Editing a nanobody against a pyridoxamine 5'-phosphate oxidase family protein

Our target is a pyridoxamine 5'-phosphate oxidase family protein from Ruminococcus sp. YH-rum2234, possibly a single domain of it: MKEVYEFLKNCGTFYLATEENGQPHVRPFGAVCEFEGKLYIVTNNQKKVYRQMLKNGKVEICGMNNGKWIRVEGTVKEDLRREARVAMMENNTAALSSMYSVDDNLMTVLYFEGGTATIYSFTEEPKVIKM

Our binder is a 125-residue nanobody, which starts out as: QVQLVETGGGLVQTGGSLRLSCKASGRTDDIDAMGWFRQAPGKERDFVAKISIFKGATTYADSVKGRFTISRDNASNMVYLLMNNLKPEDTAVYYCAALVVIYGPGLKPEEYNYWGQGTQVTVSS

In silico complex, binder last:
């Protein structure tokens, strides 16, 4: 888990794929944290991506850094607990604090419930990490 | 893809006012913030103001606080910069910018993903 988190953090920007009625949708994401041994992402409850993930939590992340790339596939679920939102804010304060607050009824966090991360390069065998 | 188009620049006397407008079009649903930057001749592009799309929270550079106001119209995807009490040092090309990826506080140009072509503001003595 820590290796997956660190890879995504060092990408700066990674891309999250969701599905709606059979159609894939992809957009950039930038904030990530590890909390309670799980990978968390953040969005807000007014975005299409949030509704897509609530309706179908099967997603994939792709991120590239230094000639390597990661694929993270799995199912995401919303964490409604305040402490999960606090963990995200504390790990990403500079990026998030001008946009959200933990009690704004807007900020939402979701976590990967299991899944598989695979790290690729052009020179080495893929590294598979069970989440 | 997001397109940003600025309007409202021009020539104005010291102490005067202008309102800049920025229209966002295209795939705008992923925009988290809109901002204004300015670039004077021979200088780098500097932060002026930012507004978060979903909360309407505003941030201003110290040099414009109390004189400039950023606002938005959700229905039209318009962001405005009302510039009052203009000074010759406000002379610059003003750029509208859109932030889609949040990994910093949004105060530097490299944090913004889409840019308009700019509009000239000239404040005469």
């Amino acid at each position: 888990m820590k290796e997956v988190y660190e890879f995504l953090k060092n990408c700066g920007t990674f891309y999250l794929a969701t599905e709606e009625n059979g159609q894939p949708h992809v957009r950039p994401f930038g904030a990530v944290c590890e909390f309670e041994g799980k990978l968390y992402i953040v969005t807000n409850n007014q975005k299409k991506v949030y509704r897509q993930m609530l309706k179908n939590g099967k997603v994939e992340i792709c991120g590239m850094n230094n000639g390597k790339w990661i694929r993270v596939e799995g199912t995401v679920k919303e964490d409604l607990r305040r402490e999960a939102r606090v963990a995200m804010m504390e790990n990403n304060t500079a990026a998030l604090s001008s946009m959200y607050s933990v009690d704004d009824n807007l900020m939402t966090v979701l976590y990967f419930e299991g899944g598989t991360a695979t790290i690729y390069s052009f020179t080495e065998e893929p590294k598979v990490i069970k989440m | 893809q997001v397109q940003l188009v600025e309007t409202g620049g021009g020539l104005v006397q010291t102490g005067g006012s202008l309102r800049l407008s920025c229209k966002a079009s295209g795939r705008t649903d992923d925009i988290d913030a809109m901002g204004w930057f300015r670039q004077a001749p021979g200088k780098e592009r500097d932060f002026v103001a930012k507004i978060s799309i979903f909360k309407g929270a505003t941030t201003y550079a110290d040099s414009v606080k109390g004189r400039f106001t950023i606002s938005r119209d959700n229905a039209s995807n318009m962001v405005y910069l009302l510039m009052n009490n203009l000074k010759p040092e406000d002379t610059a090309v003003y750029y509208c910018a859109a932030l889609v990826v949040i990994y910093g506080p949004g105060l530097k140009p490299e944090e913004y993903n889409y840019w308009g072509q700019g509009t000239q503001v000239t404040v005469s003595s």

Residues are numbered sequentially along each chain, not by an antibody scheme. Every structure here is predicted and every outcome is inferred from those predictions, with nothing measured.

Let's look at the site, which spans strands, loops and helices. In CDR1, binder D30 rests on target R27, and binder D32 pairs with target K47. In CDR2, binder K50 hydrogen-bonds to target S98, while binder F54 lies against target N44, Q46, K47 and L106. CDR3 covers target T13, P28 and A94 to L96, and all three loops meet target M99. We'll compare each mutant with the baseline, meaning the best design so far.

We begin with S52→I in CDR2, where the serine sits against target M99. Predicted binding is about the same. Isoleucine touches the same methionine, so its extra nonpolar bulk seems to add little. The starting design remains the baseline.

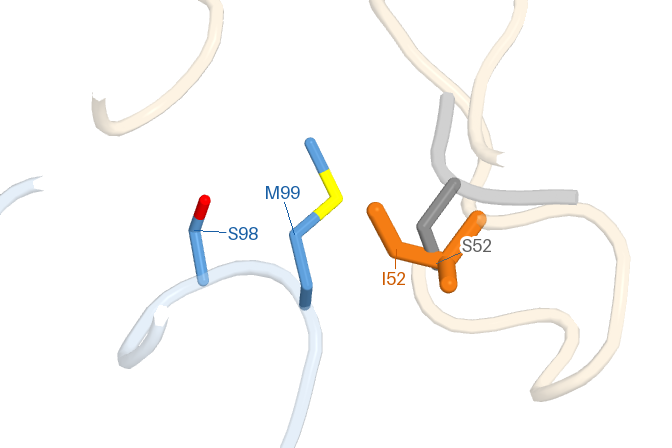
Binder edit S52→I near target S98 and M99, with the old side chain gray, the new one orange and target residues blue. Each close-up shows one of several predicted models, with close polar atoms joined by dashes; the text follows the consensus of the predictions, so the two can differ.

Next comes D32→E in CDR1. The aspartate forms a salt bridge with target K47 and touches target M99. The modelled interface improves. Glutamate keeps the salt bridge and trades the M99 contact for a hydrogen bond to target Y100, while binder F54 loses touch with target L106. The extra methylene probably lets the carboxylate reach the lysine and the tyrosine together. This mutant becomes the baseline.

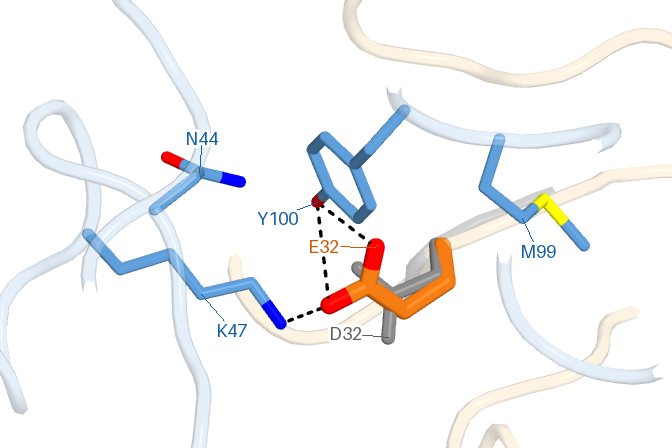
Binder edit D32→E among target N44, K47, M99 and Y100.

In CDR3, Y103→L replaces a tyrosine that lies on target G30. The edit is expected to enhance affinity, and we carry it forward. Leucine contacts target G12 as well as G30. Glycines leave the backbone exposed, and a compact nonpolar side chain may settle on that surface more easily than a large ring.

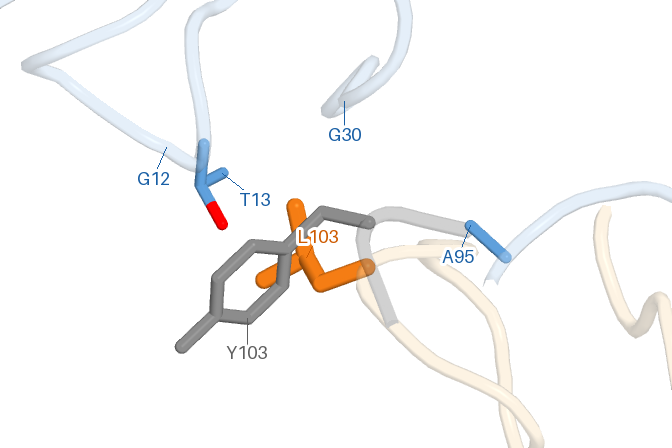
Binder edit Y103→L beside target G12, T13, G30 and A95.

Now take S52→A together with I102→L. The serine touches target M99, and the isoleucine, in CDR3, touches target A95, L96, M99 and Y100. Predicted binding is stronger, and both edits join the baseline. Alanine stays on target M99, which binder K55 now meets too. Leucine keeps only L96 of the isoleucine's partners, but its backbone hydrogen-bonds to the backbone of target A31. Moving the side-chain branch outward may let the main chains approach, although we can't divide the credit between the edits.

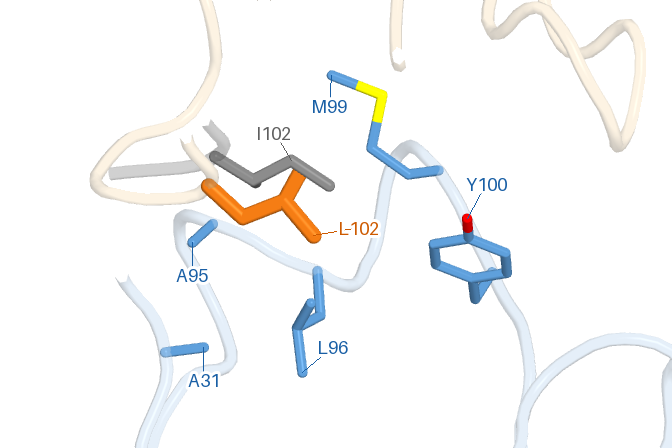
Binder edit I102→L with target A31, A95, L96, M99 and Y100.

The next mutant combines F54→L and L103→R. The phenylalanine lies along target N44, Q46 and K47, and the leucine covers target G12 and G30. The modelled interface deteriorates. Binder L54 exchanges target K47 for L106, and binder R103 retains only target G12. Elsewhere, binder K55 leaves target M99 and Y100 for a salt bridge with target D104, and binder D29 meets target K48. These gains apparently don't make up for the lost packing, but either edit could be responsible.

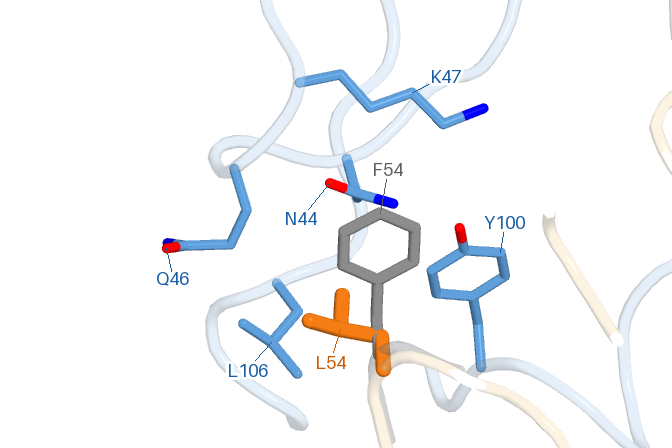
Binder edit F54→L near target N44, Q46, K47, Y100 and L106.

What about L103→E alone, which puts an acid where leucine meets target G12 and G30? It is predicted to be harmful. Glutamate keeps G12 and hydrogen-bonds to the side chain and backbone of target T13, but lets go of G30. The new bonds probably don't repay the cost of stripping water from a charged group.

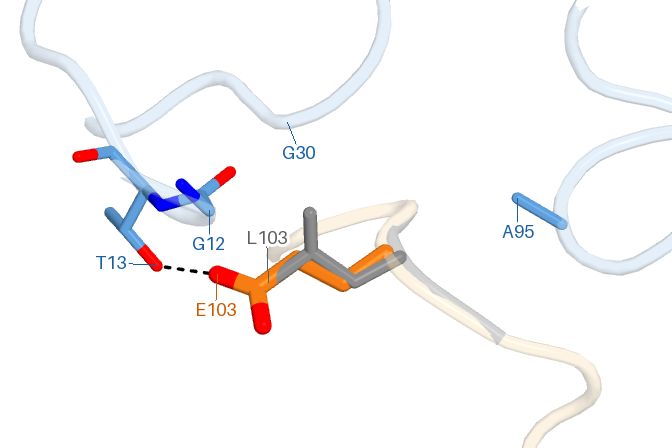
Binder edit L103→E beside target G12, T13, G30 and A95.

Now consider E32→K with L102→D. The glutamate bonds to target K47 and Y100, while the leucine touches target L96 and pairs its backbone with target A31. Predicted binding is far weaker. The model can't place this mutant reliably, so we have no new contacts to interpret. A lysine facing target K47 could be repelled, and an aspartate would be poorly suited to target L96, but those are chemical guesses.

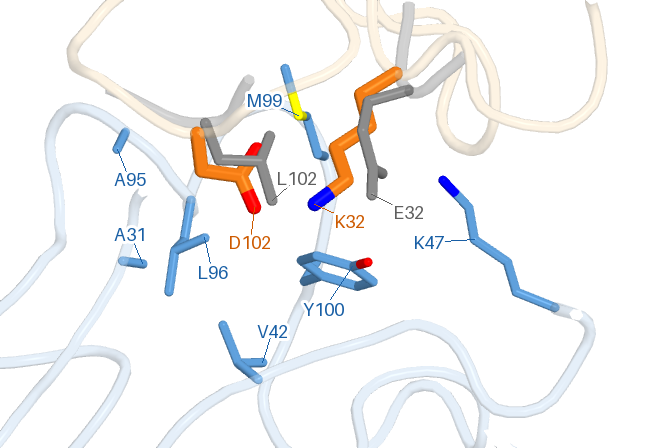
Binder edits E32→K and L102→D with target A31, V42, K47, A95, L96, M99 and Y100.

Further along CDR3, G104→M adds a side chain where glycine only grazes target A94 and A95. The edit is predicted to be harmless, though it brings no gain and isn't kept. Methionine hardly engages those alanines either, which suggests it finds little to hold. A contact appears between binder D29 and target K48, without evident benefit.

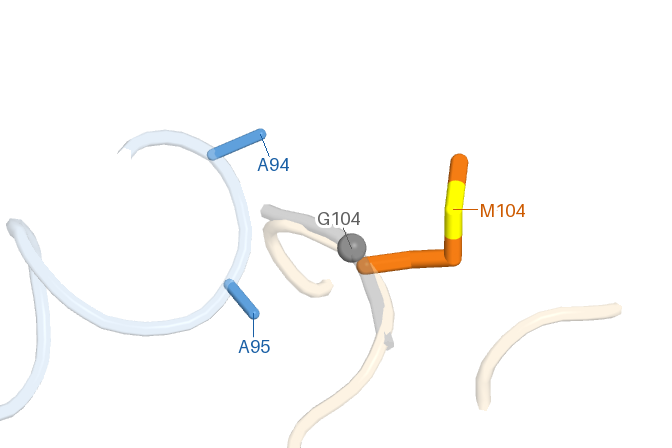
Binder edit G104→M near target A94 and A95.

Back in CDR1, D30→E lengthens the acid that rests on target R27. Expected affinity is essentially unchanged, so the baseline stands. Glutamate keeps that contact and adds a salt bridge to the arginine. Perhaps competition from water and the cost of ordering a longer side chain cancel the attraction.

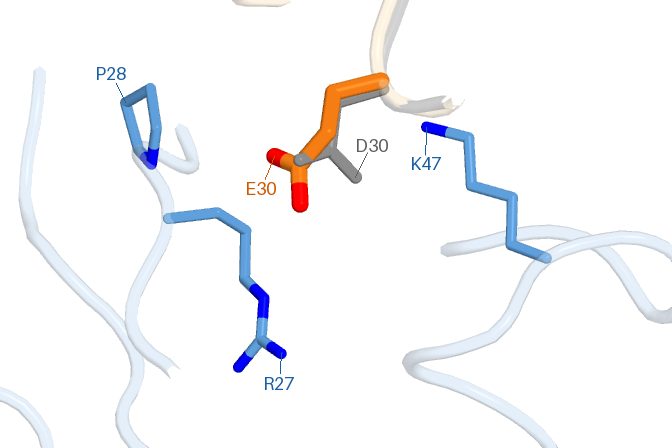
Binder edit D30→E with target R27, P28 and K47.

With E32→I, a branched hydrocarbon replaces the glutamate that bonds to target K47 and Y100. This is expected to reduce affinity greatly. Isoleucine makes neither bond and lies on target M99. Binder D30 also loses target R27, and binder L102 gains target M99 while losing its backbone bond to target A31. The glutamate may therefore help seat CDR3 as well as its own loop.

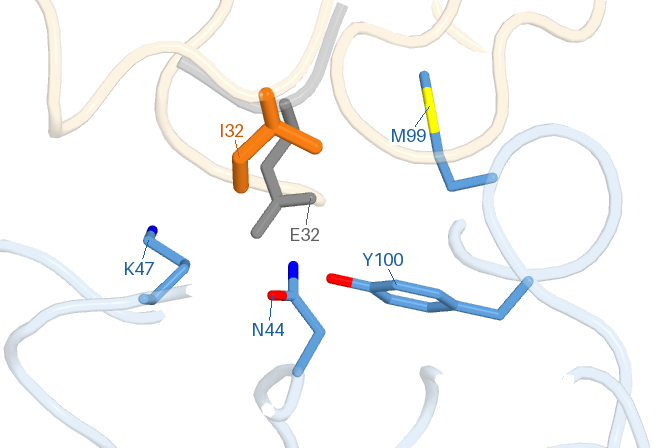
Binder edit E32→I among target N44, K47, M99 and Y100.

Next door, A33→L enlarges an alanine that touches target M99. The modelled interface holds steady, and the edit isn't carried forward. Leucine stays on the methionine, while binder K50 and K55 come off it. K55 also leaves target Y100, touching target L106 and forming a salt bridge with target D104. It looks like a roughly even exchange.

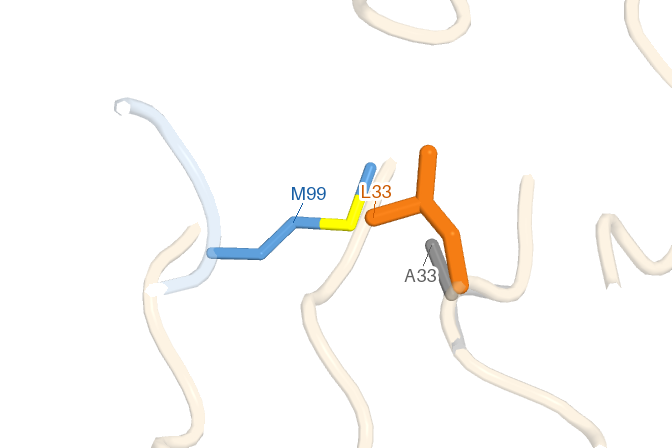
Binder edit A33→L beside target M99.

Let's pair E32→M with L103→H, changing the residue that bonds to target K47 and Y100 and the one that covers target G12 and G30. Predicted binding is weaker. Methionine still lies against K47 and Y100, but without the polar bonds. Histidine keeps G12 and trades G30 for a hydrogen bond to target T13. Among other shifts, binder L102 loses its backbone bond to target A31. Both edits plausibly contribute, though this mutant can't separate them.

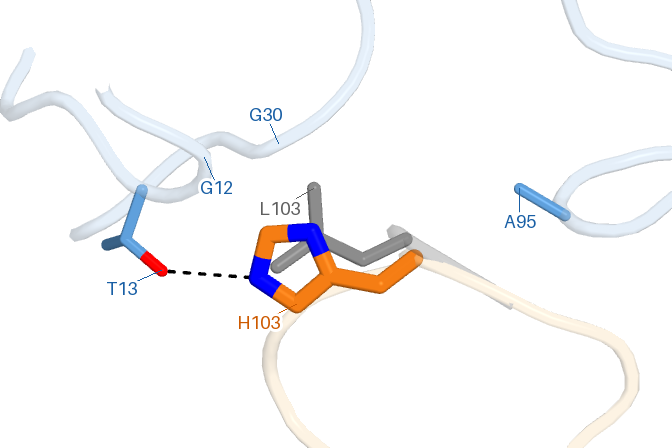
Binder edit L103→H near target G12, T13, G30 and A95.

Another pair is D30→Y and P105→V. The aspartate contacts target R27, and the proline, in CDR3, contacts target A94. Together the edits are predicted to be harmful. Each new residue keeps the same partner, so the contacts don't explain the result. Proline may help hold the loop's shape, but the tyrosine could equally be at fault.

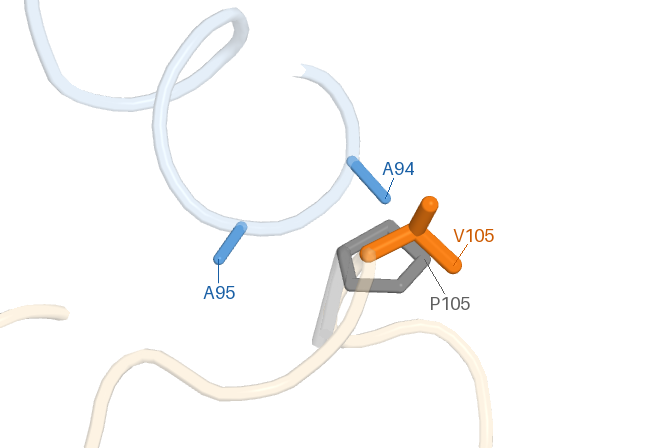
Binder edit P105→V beside target A94 and A95.

Now we have E32→A with L99→K. The glutamate engages target K47 and Y100, and the leucine, in CDR3, leans on target M99. The modelled interface deteriorates sharply. Alanine merely brushes target M99, and the new lysine still touches that methionine, though binder K50 no longer does. Losing the glutamate's bonds is a likely cause, and a charge beside a nonpolar side chain may add to the cost.

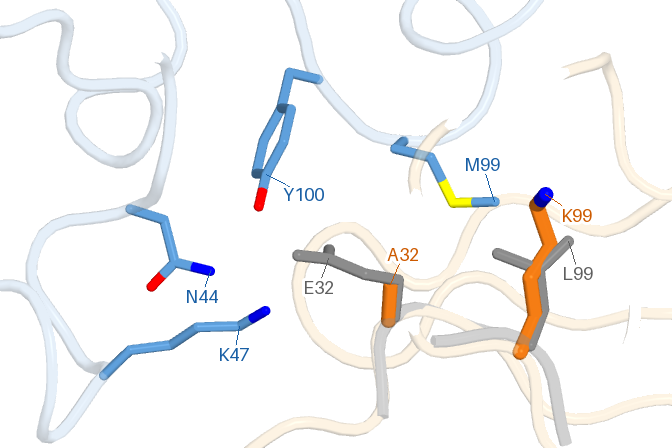
Binder edits E32→A and L99→K with target N44, K47, M99 and Y100.

In CDR2, T59→N changes a threonine that only skims target S98. Predicted binding stays about level, and the baseline keeps its threonine. Asparagine is just as loosely associated with the serine, as we might expect for a swap of small polar residues at the rim.

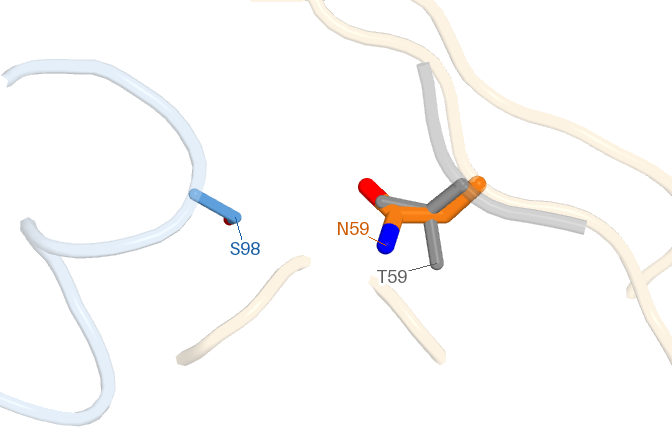
Binder edit T59→N near target S98.

In CDR1, D29→E extends an aspartate in marginal contact with target K47 and K48. The edit is predicted to be neutral and isn't kept. Glutamate remains at the fringe of those lysines and forms no salt bridge, so the added reach seems to go unused.

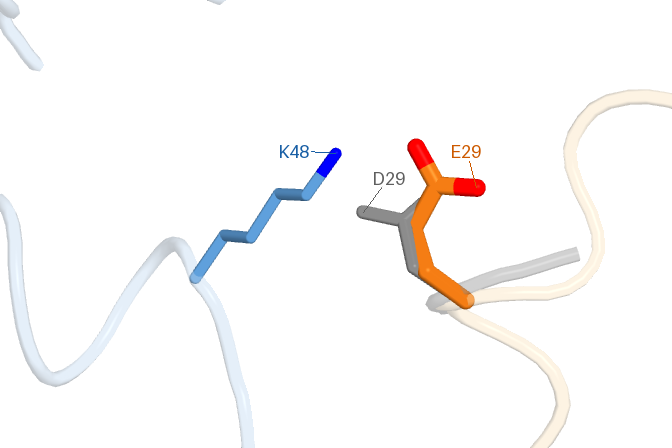
Binder edit D29→E near target K48.

Then E32→Q puts an amide in place of the carboxylate that bonds to target K47 and Y100. It is expected to reduce affinity. Glutamine makes only glancing contact with target N44, K47, M99 and Y100, and the backbone bond from binder L102 to target A31 disappears. Because glutamine is nearly the same size as glutamate, we can infer that charge matters here as well as length.

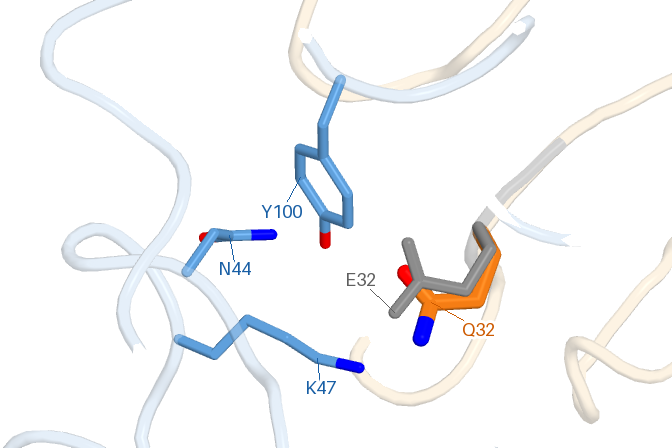
Binder edit E32→Q among target N44, K47 and Y100.

Take D30→Q together with L103→H, where the aspartate rests on target R27 and the leucine on target G12 and G30. The modelled interface deteriorates. Glutamine only brushes target R27, P28 and K47. Histidine again hydrogen-bonds to target T13 and gives up G30, while binder L102 gains target M99 and loses its bond to target A31. Histidine may be shifting CDR3, but it never appears as a lone edit, so that remains uncertain.

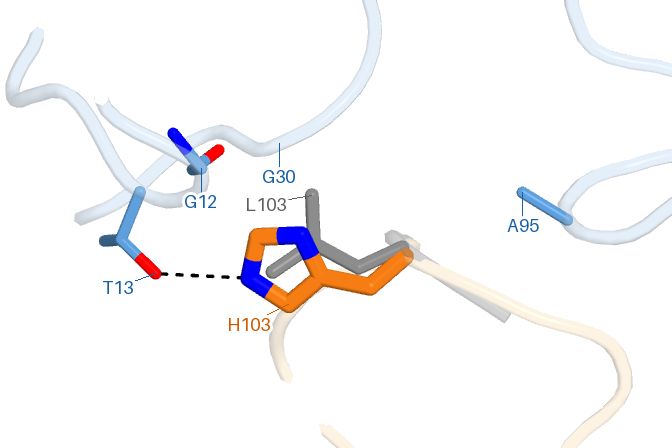
Binder edit L103→H with target G12, T13, G30 and A95.

The best design overall carries D32→E, S52→A, I102→L and Y103→L. Its predicted binding is far stronger than that of the starting design, and its interface is modelled with confidence. Here is its sequence: QVQLVETGGGLVQTGGSLRLSCKASGRTDDIEAMGWFRQAPGKERDFVAKIAIFKGATTYADSVKGRFTISRDNASNMVYLLMNNLKPEDTAVYYCAALVVLLGPGLKPEEYNYWGQGTQVTVSS

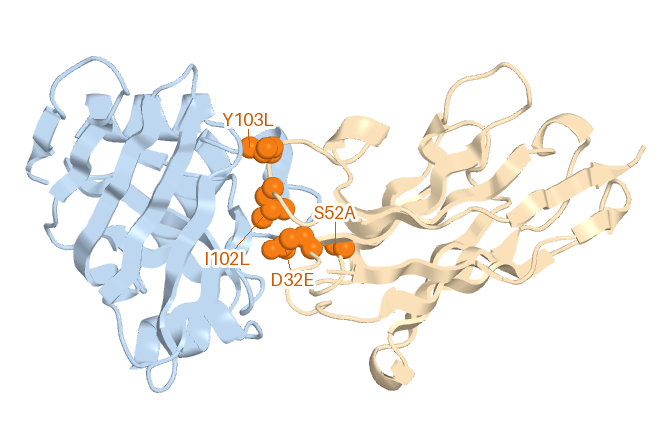
The whole final complex, with the target pale blue, the binder pale orange and the side chains that differ from the start as orange spheres.

So what does this target want from a binder? The predictions most clearly favor glutamate at binder position 32, with the charge and reach to engage target K47 and Y100 together. They favor leucine at binder 103, against target G12 and G30. They also favor leucine at binder 102, touching target L96 with its backbone bonded to target A31, in combination with alanine at binder 52.

Around those positions, the favored design keeps binder A33, K50, K55 and L99 gathered on target M99, binder F54 along target N44, Q46 and K47, and binder P105 on target A94, though the need for each isn't established. Binder positions 29, 30, 33, 59 and 104 each tolerate the single edit tried there, without predicted gain.

The predictions argue against removing the acid at binder 32 or placing one at 103. Less certainly, since the evidence comes from paired edits, they disfavor charges at binder 99 and 102, and arginine or histidine at 103. In these models, a new hydrogen bond or salt bridge is no assurance of improvement, especially when it comes at the expense of nonpolar packing.